# Reading an antibody interface with an MGMT family protein, swap by swap

The target was an MGMT family protein: MQNEPSALKKFAPDVFEYLTTIPKGKVTTYGQIARDLFLSTPRLVGKILHQNPDSSQFPCHRVVFSDGRLAPGYAFGGAKVQEQKLRAEGVIFKKNKVDLSKCLF

The starting antibody Fv, numbered sequentially along each chain: VH: QVELVQSGAEVKKPGESLKISCKGSGYSFTNSHIGWVRQAPGKGLEWMGEIDVGFGDTEYSPSFQGQVTISADKSISTAYLQWSSLKASDTAMYYCARLSRSNMGLEYWGQGTLVTVSS VL: DIALTQPASVSGSPGQSITISCTGTSSDDDVGNVVSWYQQHPGKAPKLMIYEVSHRPSGVSNRFSGSKSGNTASLTISGLQAEDEADYYCSSYILSKNRDVFGGGTKLTVL

Folding the sequences together gives this model.
Amino acid sequence: MQNEPSALKKFAPDVFEYLTTIPKGKVTTYGQIARDLFLSTPRLVGKILHQNPDSSQFPCHRVVFSDGRLAPGYAFGGAKVQEQKLRAEGVIFKKNKVDLSKCLF
Amino acid sequence: QVELVQSGAEVKKPGESLKISCKGSGYSFTNSHIGWVRQAPGKGLEWMGEIDVGFGDTEYSPSFQGQVTISADKSISTAYLQWSSLKASDTAMYYCARLSRSNMGLEYWGQGTLVTVSS
Amino acid sequence: DIALTQPASVSGSPGQSITISCTGTSSDDDVGNVVSWYQQHPGKAPKLMIYEVSHRPSGVSNRFSGSKSGNTASLTISGLQAEDEADYYCSSYILSKNRDVFGGGTKLTVL
């Protein structure tokens, strides 16, 4: 138990690789990443994304909450910057949320 | 069915040690996080911390860092909350809860363990 | 330092709608975006009623709804019933700090 790497160190590469599969114009959710990678909680996804070393290589801005809301703690400038990036990629919003019916990966 | 069953009520004196338990069933215990929540008598809920059962990683609220130890024994599907030296102010109901695998909430809760610390 | 403020009590009559507020004390928008609501009847463990501001877990009545405006989240209970009489807690998971914070709780009385 004590000799294994932390969950963050073990799964961060898998999460960052997952991000590279999300195309422009699409988003996913913290919960969906956790399910697809068999993680114990979506909170681990959030913890990993917060340590993203390079937003241009790993598009963490394409991860939103389950109702399409943006992350105010988005590490590269908060929800306003995340929205700007998503709109520039063609992501469709309904009110102030991503329209998941059209943009969910 | 997901179920969290906690150890029974405890009556202790200040300075004594205590370890209470939370046993999970009906799900993959080793692929889960177990959180601990305190509720002093007549008071609200306070998040104490959590453990990633599979990796042993812990997180503590600043208010409880150094005050308690959270651990788990995955071979018997059990998480623990432990004090090395109880204080009267530790008198409270203690809940364990499993983090949801699909959302950010505490989805499943144990029945609680009442700890009473008095002279 | 993050705290969540709830009214100490609210009341309503059967059939009415009531709203419970949960307001963060800082400008950190994380408080307002990852909000959950828990119902606690006397002597019972809390039950998750709303997660991520507005979503209901399976088995939770659609009479319970959540919303957010600015740094304030709200729980609305429509068609108030006697069984809704309980304590209600908001919580926020703070993504940047990887920890939870609970509000002080609101006692709902059904008159």
């Amino acid at each position: 138990m004590q000799n294994e790497p932390s969950a963050l160190k073990k799964f961060a590469p898998d999460v960052f690789e997952y991000l590279t599969t999300i195309p422009k114009g699409k988003v996913t959710t913290y919960g969906q990443i956790a399910r697809d990678l068999f993680l114990s909680t979506p909170r681990l996804v959030g913890k990993i994304l917060h340590q993203n070393p390079d937003s241009s290589q790993f598009p963490c801005h394409r991860v939103v909450f389950s109702d399409g809301r943006l992350a105010p703690g988005y590490a590269f400038g908060g929800a306003k910057v995340q929205e700007q990036k998503l709109r520039a990629e063609g992501v469709i919003f309904k009110k102030n949320k991503v329209d998941l019916s059209k943009c969910l990966f | 069915q997901v179920e969290l069953v906690q150890s029974g009520a405890e009556v202790k004196k200040p300075g004594e040690s205590l370890k209470i338990s939370c046993k999970g069933s009906g799900y993959s215990f080793t692929n889960s996080h177990i959180g601990w929540v305190r509720q002093a008598p007549g008071k609200g809920l306070e998040w104490m911390g959590e453990i990633d059962v599979g990796f042993g990683d812990t997180e503590y609220s600043p208010s409880f860092q150094g005050q308690v130890t959270i651990s788990a024994d995955k071979s018997i599907s059990t998480a623990y909350l432990q004090w090395s030296s109880l204080k009267a102010s530790d008198t409270a109901m203690y809940y364990c809860a499993r983090l949801s695998r699909s959302n950010m909430g505490l989805e499943y809760w144990g029945q609680g363990t009442l700890v009473t610390v008095s002279s | 330092d993050i705290a969540l403020t709830q009214p100490a009590s609210v009341s309503g009559s059967p059939g009415q709608s009531i709203t419970i507020s949960c307001t963060g004390t800082s400008s950190d928008d994380d408080v307002g975006n990852v909000v959950s609501w828990y119902q606690q009847h006397p002597g019972k463990a809390p039950k998750l009623m709303i997660y991520e501001v507005s979503h209901r877990p399976s088995g939770v009545s659609n009479r319970f709804s959540g919303s957010k405006s600015g740094n304030t989240a709200s729980l609305t209970i429509s068609g108030l019933q006697a069984e809704d009489e309980a304590d209600y807690y908001c919580s926020s998971y703070i993504l940047s700090k990887n920890r939870d914070v609970f509000g002080g709780g609101t006692k709902l009385t059904v008159l």

All structures and binding changes here were computed predictions, and none was measured.

## CDR-L3 and the heavy-chain loops

The first variant made the light-chain swap S96Q in the starting design, where Ser96 only grazed target His50. Its predicted interface was about as good as the original. Gln96 rested against target Gly73, while light-chain Asp29 and Asp30 lost their contacts with target Pro72 and Gly73. Gain and loss may have cancelled, and the starting design remained the current lead.

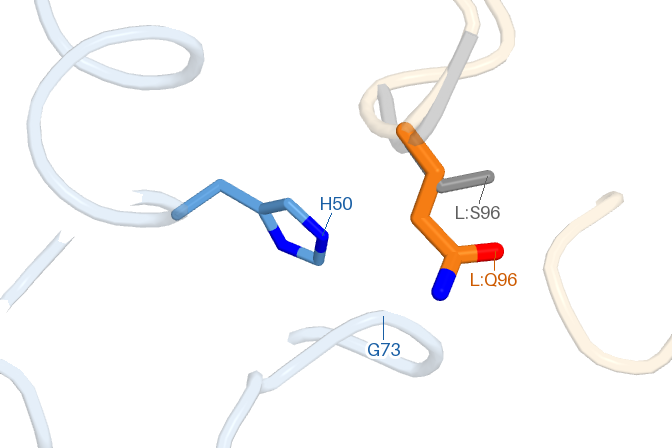
Light-chain S96Q near target His50 and Gly73, with the old side chain gray, the new one orange and target residues blue. In every panel, a dashed line is a polar contact in that particular model; the text counts only contacts that most of the models share.

Next came heavy-chain S100N+N103S in CDR-H3. Both original residues lightly brushed target Thr41 and Pro42, and Ser100 also skimmed target Ser40. Honestly, this one looked like a step backward in the prediction. Both replacements still brushed Thr41 and Pro42, so the contacts did not explain the drop, and neither swap could be blamed alone.

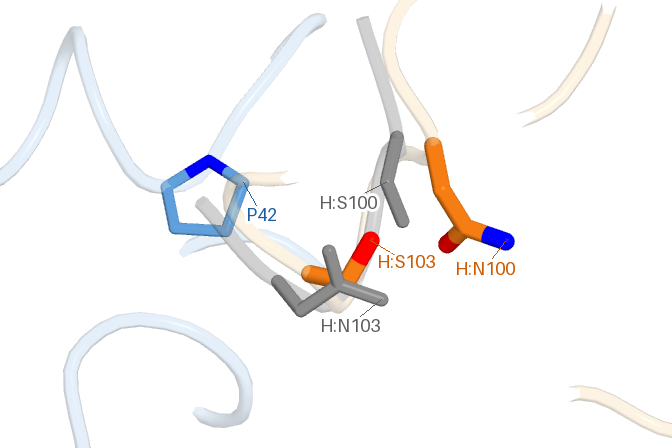
Heavy-chain S100N+N103S beside target Pro42.

Heavy-chain N31M replaced a CDR-H1 asparagine that lay against target Ser40. Taken on its own, the swap appeared neutral for predicted binding. Met31 leaned on target Phe38 instead, apparently trading one modest contact for another, and it was not kept.

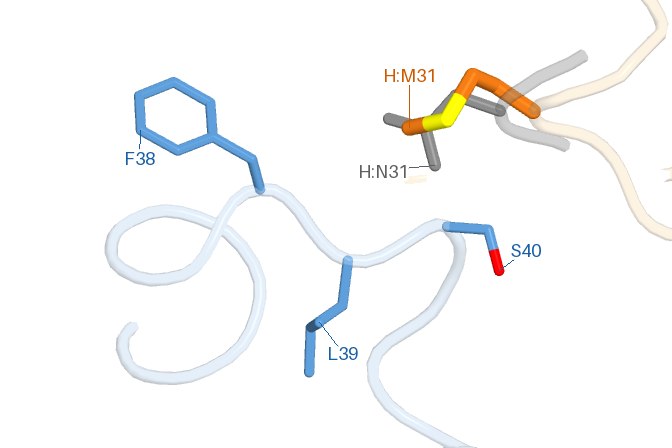
Heavy-chain N31M with target Phe38, Leu39 and Ser40.

In CDR-H2, heavy-chain F55E replaced a ring that sat against target Ser6, Ala7, Lys10 and Phe11. The modelled binder was comparable to the current lead, which stayed in place. Glu55 still touched the last three, formed a salt bridge with Lys10 and hydrogen bonded to Ser6 through its own backbone. Heavy-chain Asp57 also switched from packing against Ser6 to hydrogen bonding with it. These polar interactions plausibly made up for the missing ring.

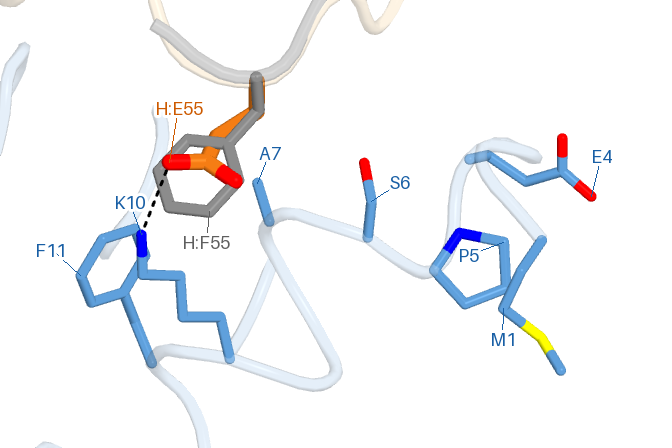
Heavy-chain F55E among target Ser6, Ala7, Lys10 and Phe11.

## Around target Arg35, Ser40 and Ser66

The variant S102E+H55K changed both chains. Heavy-chain Ser102 had made only glancing contact with target Gly31, Arg35 and Pro42, while light-chain His55 had touched and hydrogen bonded to target Ser66. From what the model said, the pair likely had no effect on binding, and neither swap was kept. Glu102 formed no salt bridge with Arg35, and Lys55 lay against target Ser66 and Asp67 without the hydrogen bond. Opposing effects could have been hidden within the pair.

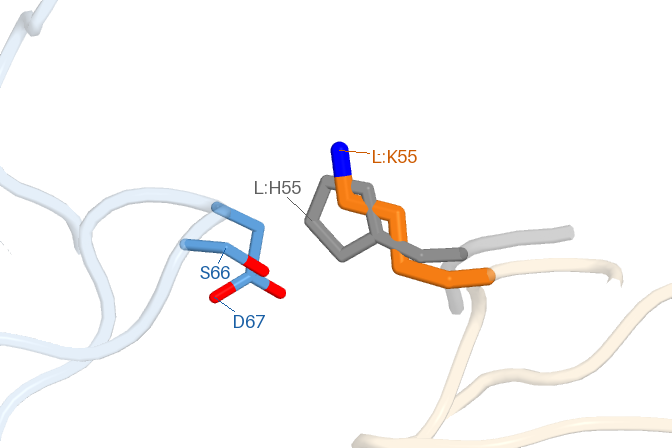
Light-chain H55K beside target Ser66 and Asp67.

Heavy-chain S32N enlarged a serine that just skimmed target Ser40. There was reason to expect neither stronger nor weaker binding. Asn32 was equally peripheral, so the extra amide apparently found nothing useful to do, and the serine stayed.

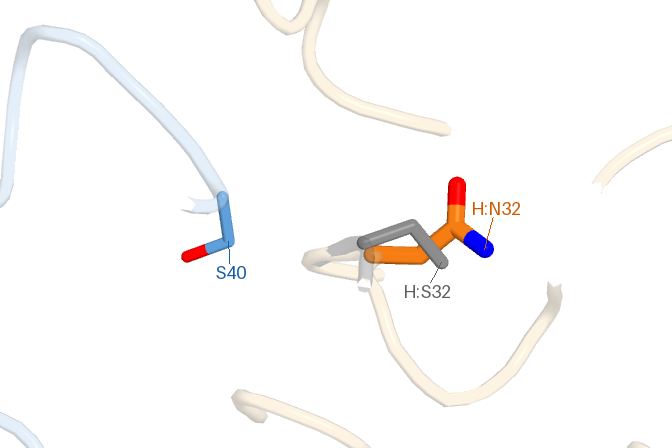
Heavy-chain S32N near target Ser40.

## The CDR3 loops and the target from Tyr30 to Arg43

Light-chain Y93E put an acid in place of a CDR-L3 tyrosine that rested on target Arg43. The predicted interface came out worse than that of the current lead. Glu93 kept the contact and added a salt bridge, but heavy-chain Met104 lost its backbone hydrogen bond to Arg43, and light-chain Asp29 and Asp30 let go of target Pro72 and Gly73. The arginine already paired with heavy-chain Glu50 and light-chain Asp100, so another acid may have offered less than the ring had.

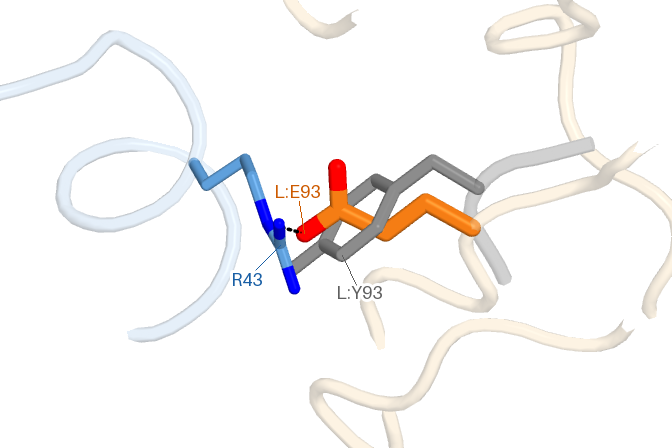
Light-chain Y93E next to target Arg43.

Heavy-chain M104N altered a methionine that nestled among target Tyr30, Pro42, Arg43 and Phe65, with its backbone hydrogen bonded to Arg43. Frankly, the modelled mutant looked like a setback. Asn104 still touched Pro42 and Arg43 and hydrogen bonded to the latter, but it reached neither aromatic ring. The light-chain Asp29 and Asp30 contacts also went. A short polar amide probably suited this partly aromatic surface less than a long, flexible, nonpolar side chain.

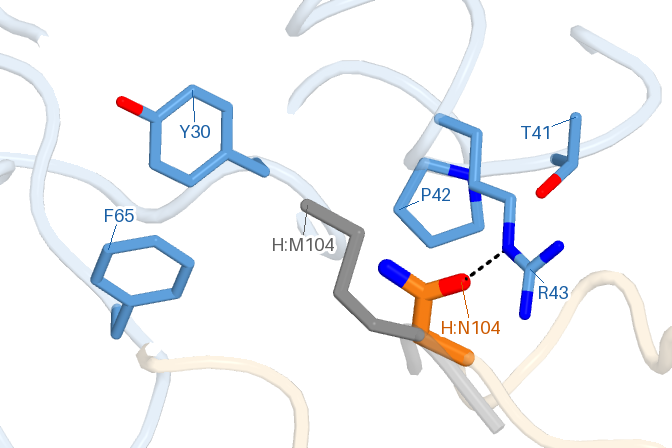
Heavy-chain M104N amid target Tyr30, Pro42, Arg43 and Phe65.

In S102D+G32L, the swaps fell on heavy-chain Ser102, which hovered near target Gly31, Arg35 and Pro42, and light-chain Gly32, which had no consistent target contact. Taken together, they appeared to favor binding in the prediction, and this variant became the current lead. Asp102 formed a salt bridge with Arg35, Leu32 found no stable partner, and light-chain Asp30 lost its hydrogen bond to the backbone of target Gly73. The salt bridge was the most visible explanation, with aspartate perhaps placing its charge better than the longer glutamate had. Still, neither swap was tested alone, and the leucine could have influenced the shape of its loop.

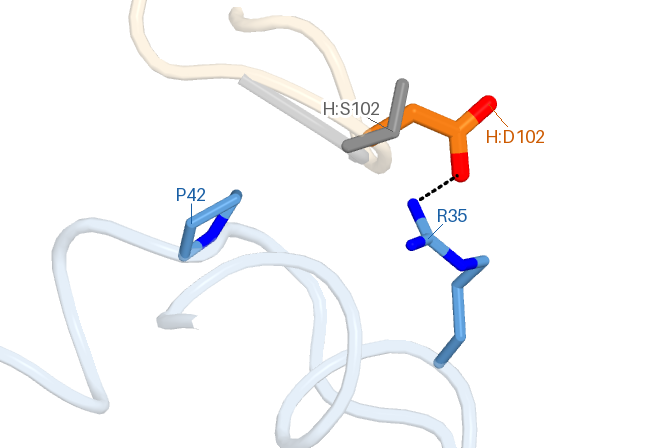
Heavy-chain S102D with target Arg35 and Pro42.

On that background, heavy-chain S32I+M104Q changed the serine at the fringe of target Ser40 and the methionine spanning target Tyr30, Pro42, Arg43 and Phe65. This binder was predicted to be weaker than the current lead. Ile32 stayed peripheral, while Gln104 held Pro42 and Arg43 but lost both rings. Light-chain Glu52 also lost its backbone hydrogen bond to target Arg69. The resemblance to M104N pointed toward the glutamine, without clearing the isoleucine.

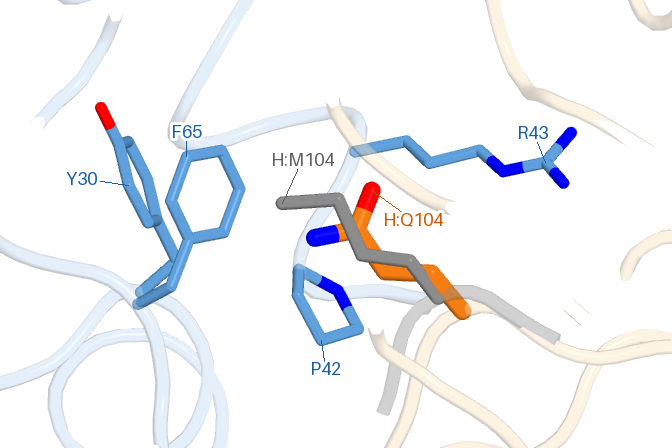
Heavy-chain M104Q facing target Tyr30, Pro42, Arg43 and Phe65.

## Around target Phe65 and Arg69

Light-chain V53L lengthened a CDR-L2 valine that leaned on target Arg69. According to the model, binding was likely unchanged. Leu53 made the same contact, suggesting that the extra carbon covered little useful surface, and valine was retained.

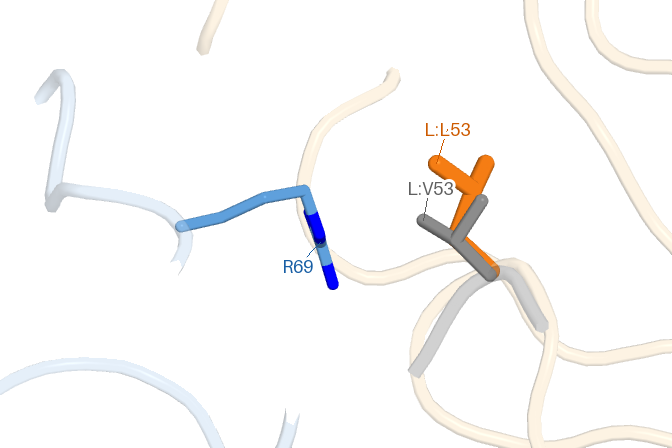
Light-chain V53L beside target Arg69.

Heavy-chain N31L+M104L put leucines in place of Asn31, which lay against target Ser40, and Met104, which contacted target Tyr30, Pro42, Arg43 and Phe65. The calculation gave reason to expect weaker binding. Leu31 only grazed target Phe38 and Ser40, and the backbone bond from light-chain Glu52 to target Arg69 disappeared again. Leu104 preserved all of methionine's contacts except Tyr30. Reach may therefore have mattered as well as hydrophobicity, although the accompanying swap left the cause uncertain.

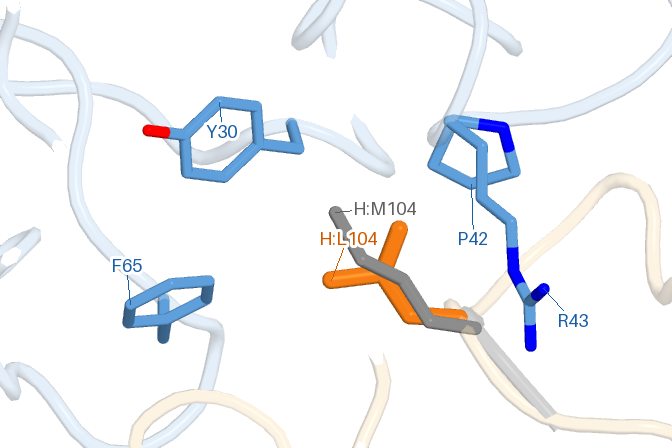
Heavy-chain M104L with target Tyr30, Pro42, Arg43 and Phe65.

Heavy-chain M104S then put a small polar residue in the same methionine's place between target Tyr30, Pro42, Arg43 and Phe65. Its computed interface fell below that of the current lead. Ser104 kept the backbone hydrogen bond to Arg43 but none of the packing, and a new contact between heavy-chain Arg101 and target Phe38 evidently did not compensate. This single swap suggested that the methionine side chain contributed something the backbone bond could not supply.

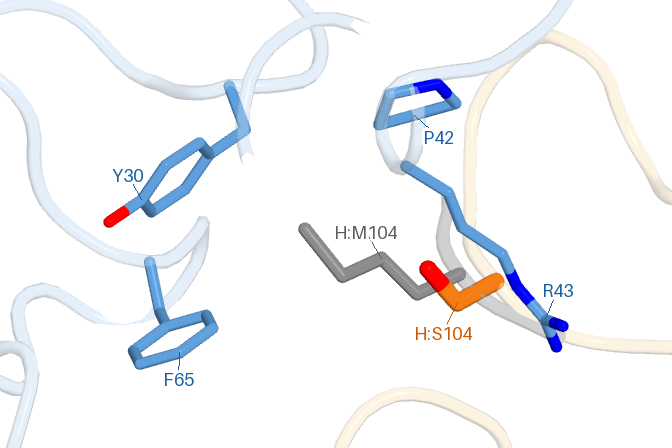
Heavy-chain M104S near target Tyr30, Pro42, Arg43 and Phe65.

Light-chain N33Q extended a CDR-L1 asparagine that touched target Phe65 and Pro72 and hydrogen bonded to target Arg69 through both backbone and side chain. Honestly, the prediction looked like a wash. Gln33 kept everything but the side-chain hydrogen bond, which therefore seemed dispensable. The swap was not carried forward.

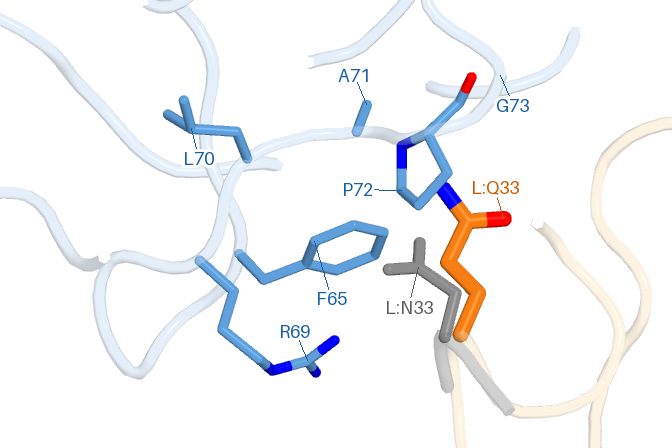
Light-chain N33Q beside target Phe65, Arg69 and Pro72.

## Along the target from Phe38 to Arg43

Heavy-chain H33T replaced a CDR-H1 histidine that hydrogen bonded to target Ser40 and pressed against target Thr41. By itself, the swap appeared to improve predicted binding, and it joined the current lead. Thr33 kept the Ser40 bond and gave up Thr41. Elsewhere, heavy-chain Asp52 gained its own hydrogen bond to Ser40, and heavy-chain Glu59 and Asp102 settled against target Lys47 and Arg35, respectively. Heavy-chain Met104 lost target Phe65, and light-chain Leu95 lost target Gly46. The smaller threonine may have let neighboring residues approach the target while still supplying a hydrogen-bonding group.

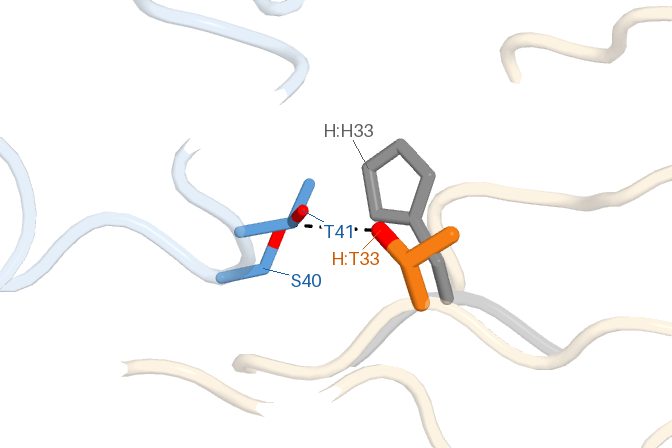
Heavy-chain H33T with target Ser40 and Thr41.

Light-chain D29Y+Y93V changed Asp29, by then only skimming target Pro72, and the tyrosine resting on target Arg43. In the model, this mutant looked like a step down. Tyr29 made no lasting contact. Val93 still touched Arg43, but heavy-chain Glu50 lost its salt bridge to that arginine, and the recent gains at heavy-chain Asp52 and Glu59 vanished. Light-chain Leu95 and Ser96 picked up target Gly46 and His50. As with Y93E, removing the ring may have unsettled the network around Arg43, though the pair did not isolate that effect.

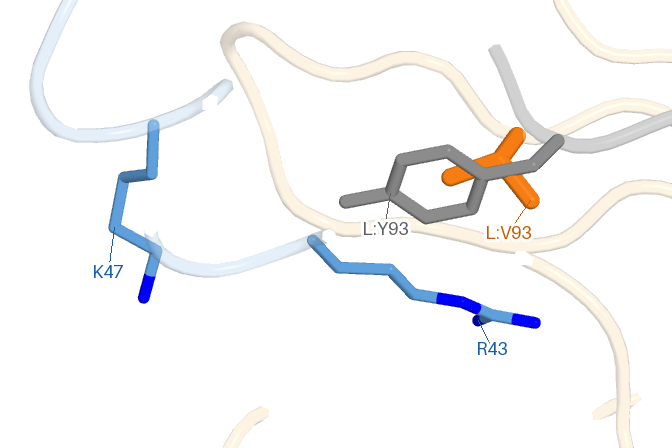
Light-chain Y93V near target Arg43 and Lys47.

Heavy-chain R101L replaced an arginine that, in the current lead, loosely brushed target Ala34, Phe38, Leu39, Ser40 and Pro42. Going by the model, it likely made no difference to binding. Leu101 settled against Ser40, apparently a fair exchange for several faint contacts, and arginine stayed.

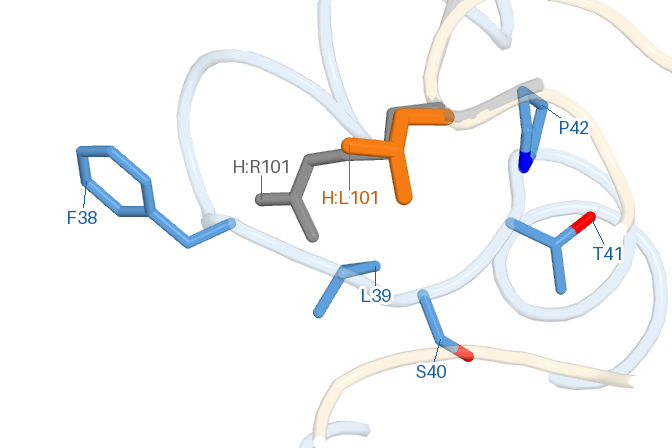
Heavy-chain R101L alongside target Phe38 through Pro42.

## CDR-L1 opposite target Phe65

Light-chain V34W put a tryptophan where valine had touched target Phe65. There was reason to expect stronger binding, and the swap was kept. Trp34 contacted both Phe65 and target Tyr30, so the broad indole probably covered aromatic surface beyond valine's reach. The surroundings shifted too: light-chain Leu95 gained target Gly46 and Lys47, and light-chain Lys68 replaced light-chain Val53 against target Arg69. Heavy-chain Glu59 lost its packing with Lys47 but kept the salt bridge, and light-chain Glu52 lost its bond to the backbone of target Ser66.

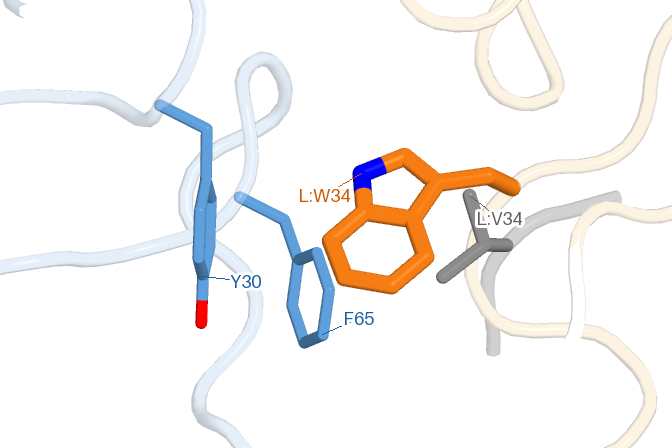
Light-chain V34W with target Tyr30 and Phe65.

## The whole interface

The best design overall carried heavy-chain H33T+S102D and light-chain G32L+V34W. It was predicted to bind far better than the start, with a confidently modelled interface.

Its sequence: VH: QVELVQSGAEVKKPGESLKISCKGSGYSFTNSTIGWVRQAPGKGLEWMGEIDVGFGDTEYSPSFQGQVTISADKSISTAYLQWSSLKASDTAMYYCARLSRDNMGLEYWGQGTLVTVSS VL: DIALTQPASVSGSPGQSITISCTGTSSDDDVLNWVSWYQQHPGKAPKLMIYEVSHRPSGVSNRFSGSKSGNTASLTISGLQAEDEADYYCSSYILSKNRDVFGGGTKLTVL

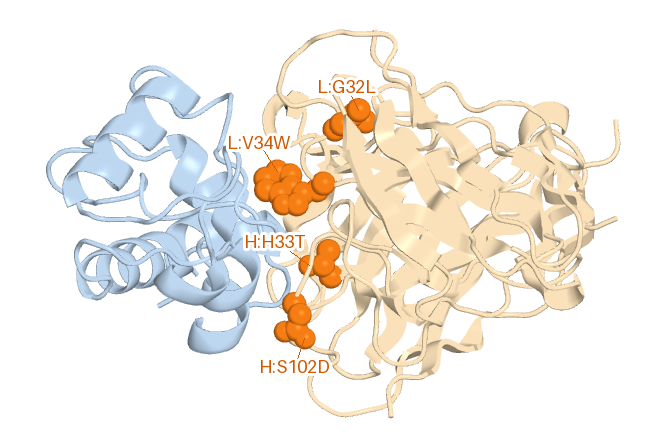
The final complex, with the target pale blue, the binder pale orange and side chains that differ from the start as orange spheres.

The predictions favored a binder that surrounded target Arg43 with both charge and packing: acids at heavy-chain Glu50 and light-chain Asp100, nonpolar side chains at heavy-chain Leu99 and Met104, and a ring at light-chain Tyr93. For the target's Tyr30 and Phe65, they favored long or broad hydrophobic residues, with heavy-chain Met104 reaching Tyr30 and light-chain Trp34 covering both.

Around that center, they favored a small hydrogen-bonding residue at heavy-chain position 33, facing target Ser40. Heavy-chain Asp102 near target Arg35 was favored in company with light-chain Leu32, although the final model showed it packing there without the earlier salt bridge. Heavy-chain positions 31, 32, 55 and 101 and light-chain positions 33, 53 and 96 each tolerated a single swap without predicted benefit.

The changes to avoid, as far as the predictions went, were replacing heavy-chain Met104 or light-chain Tyr93, since every variant that did so fared worse, and the heavy-chain pair S100N+N103S. Even an added salt bridge was not favored when it cost the ring beside target Arg43.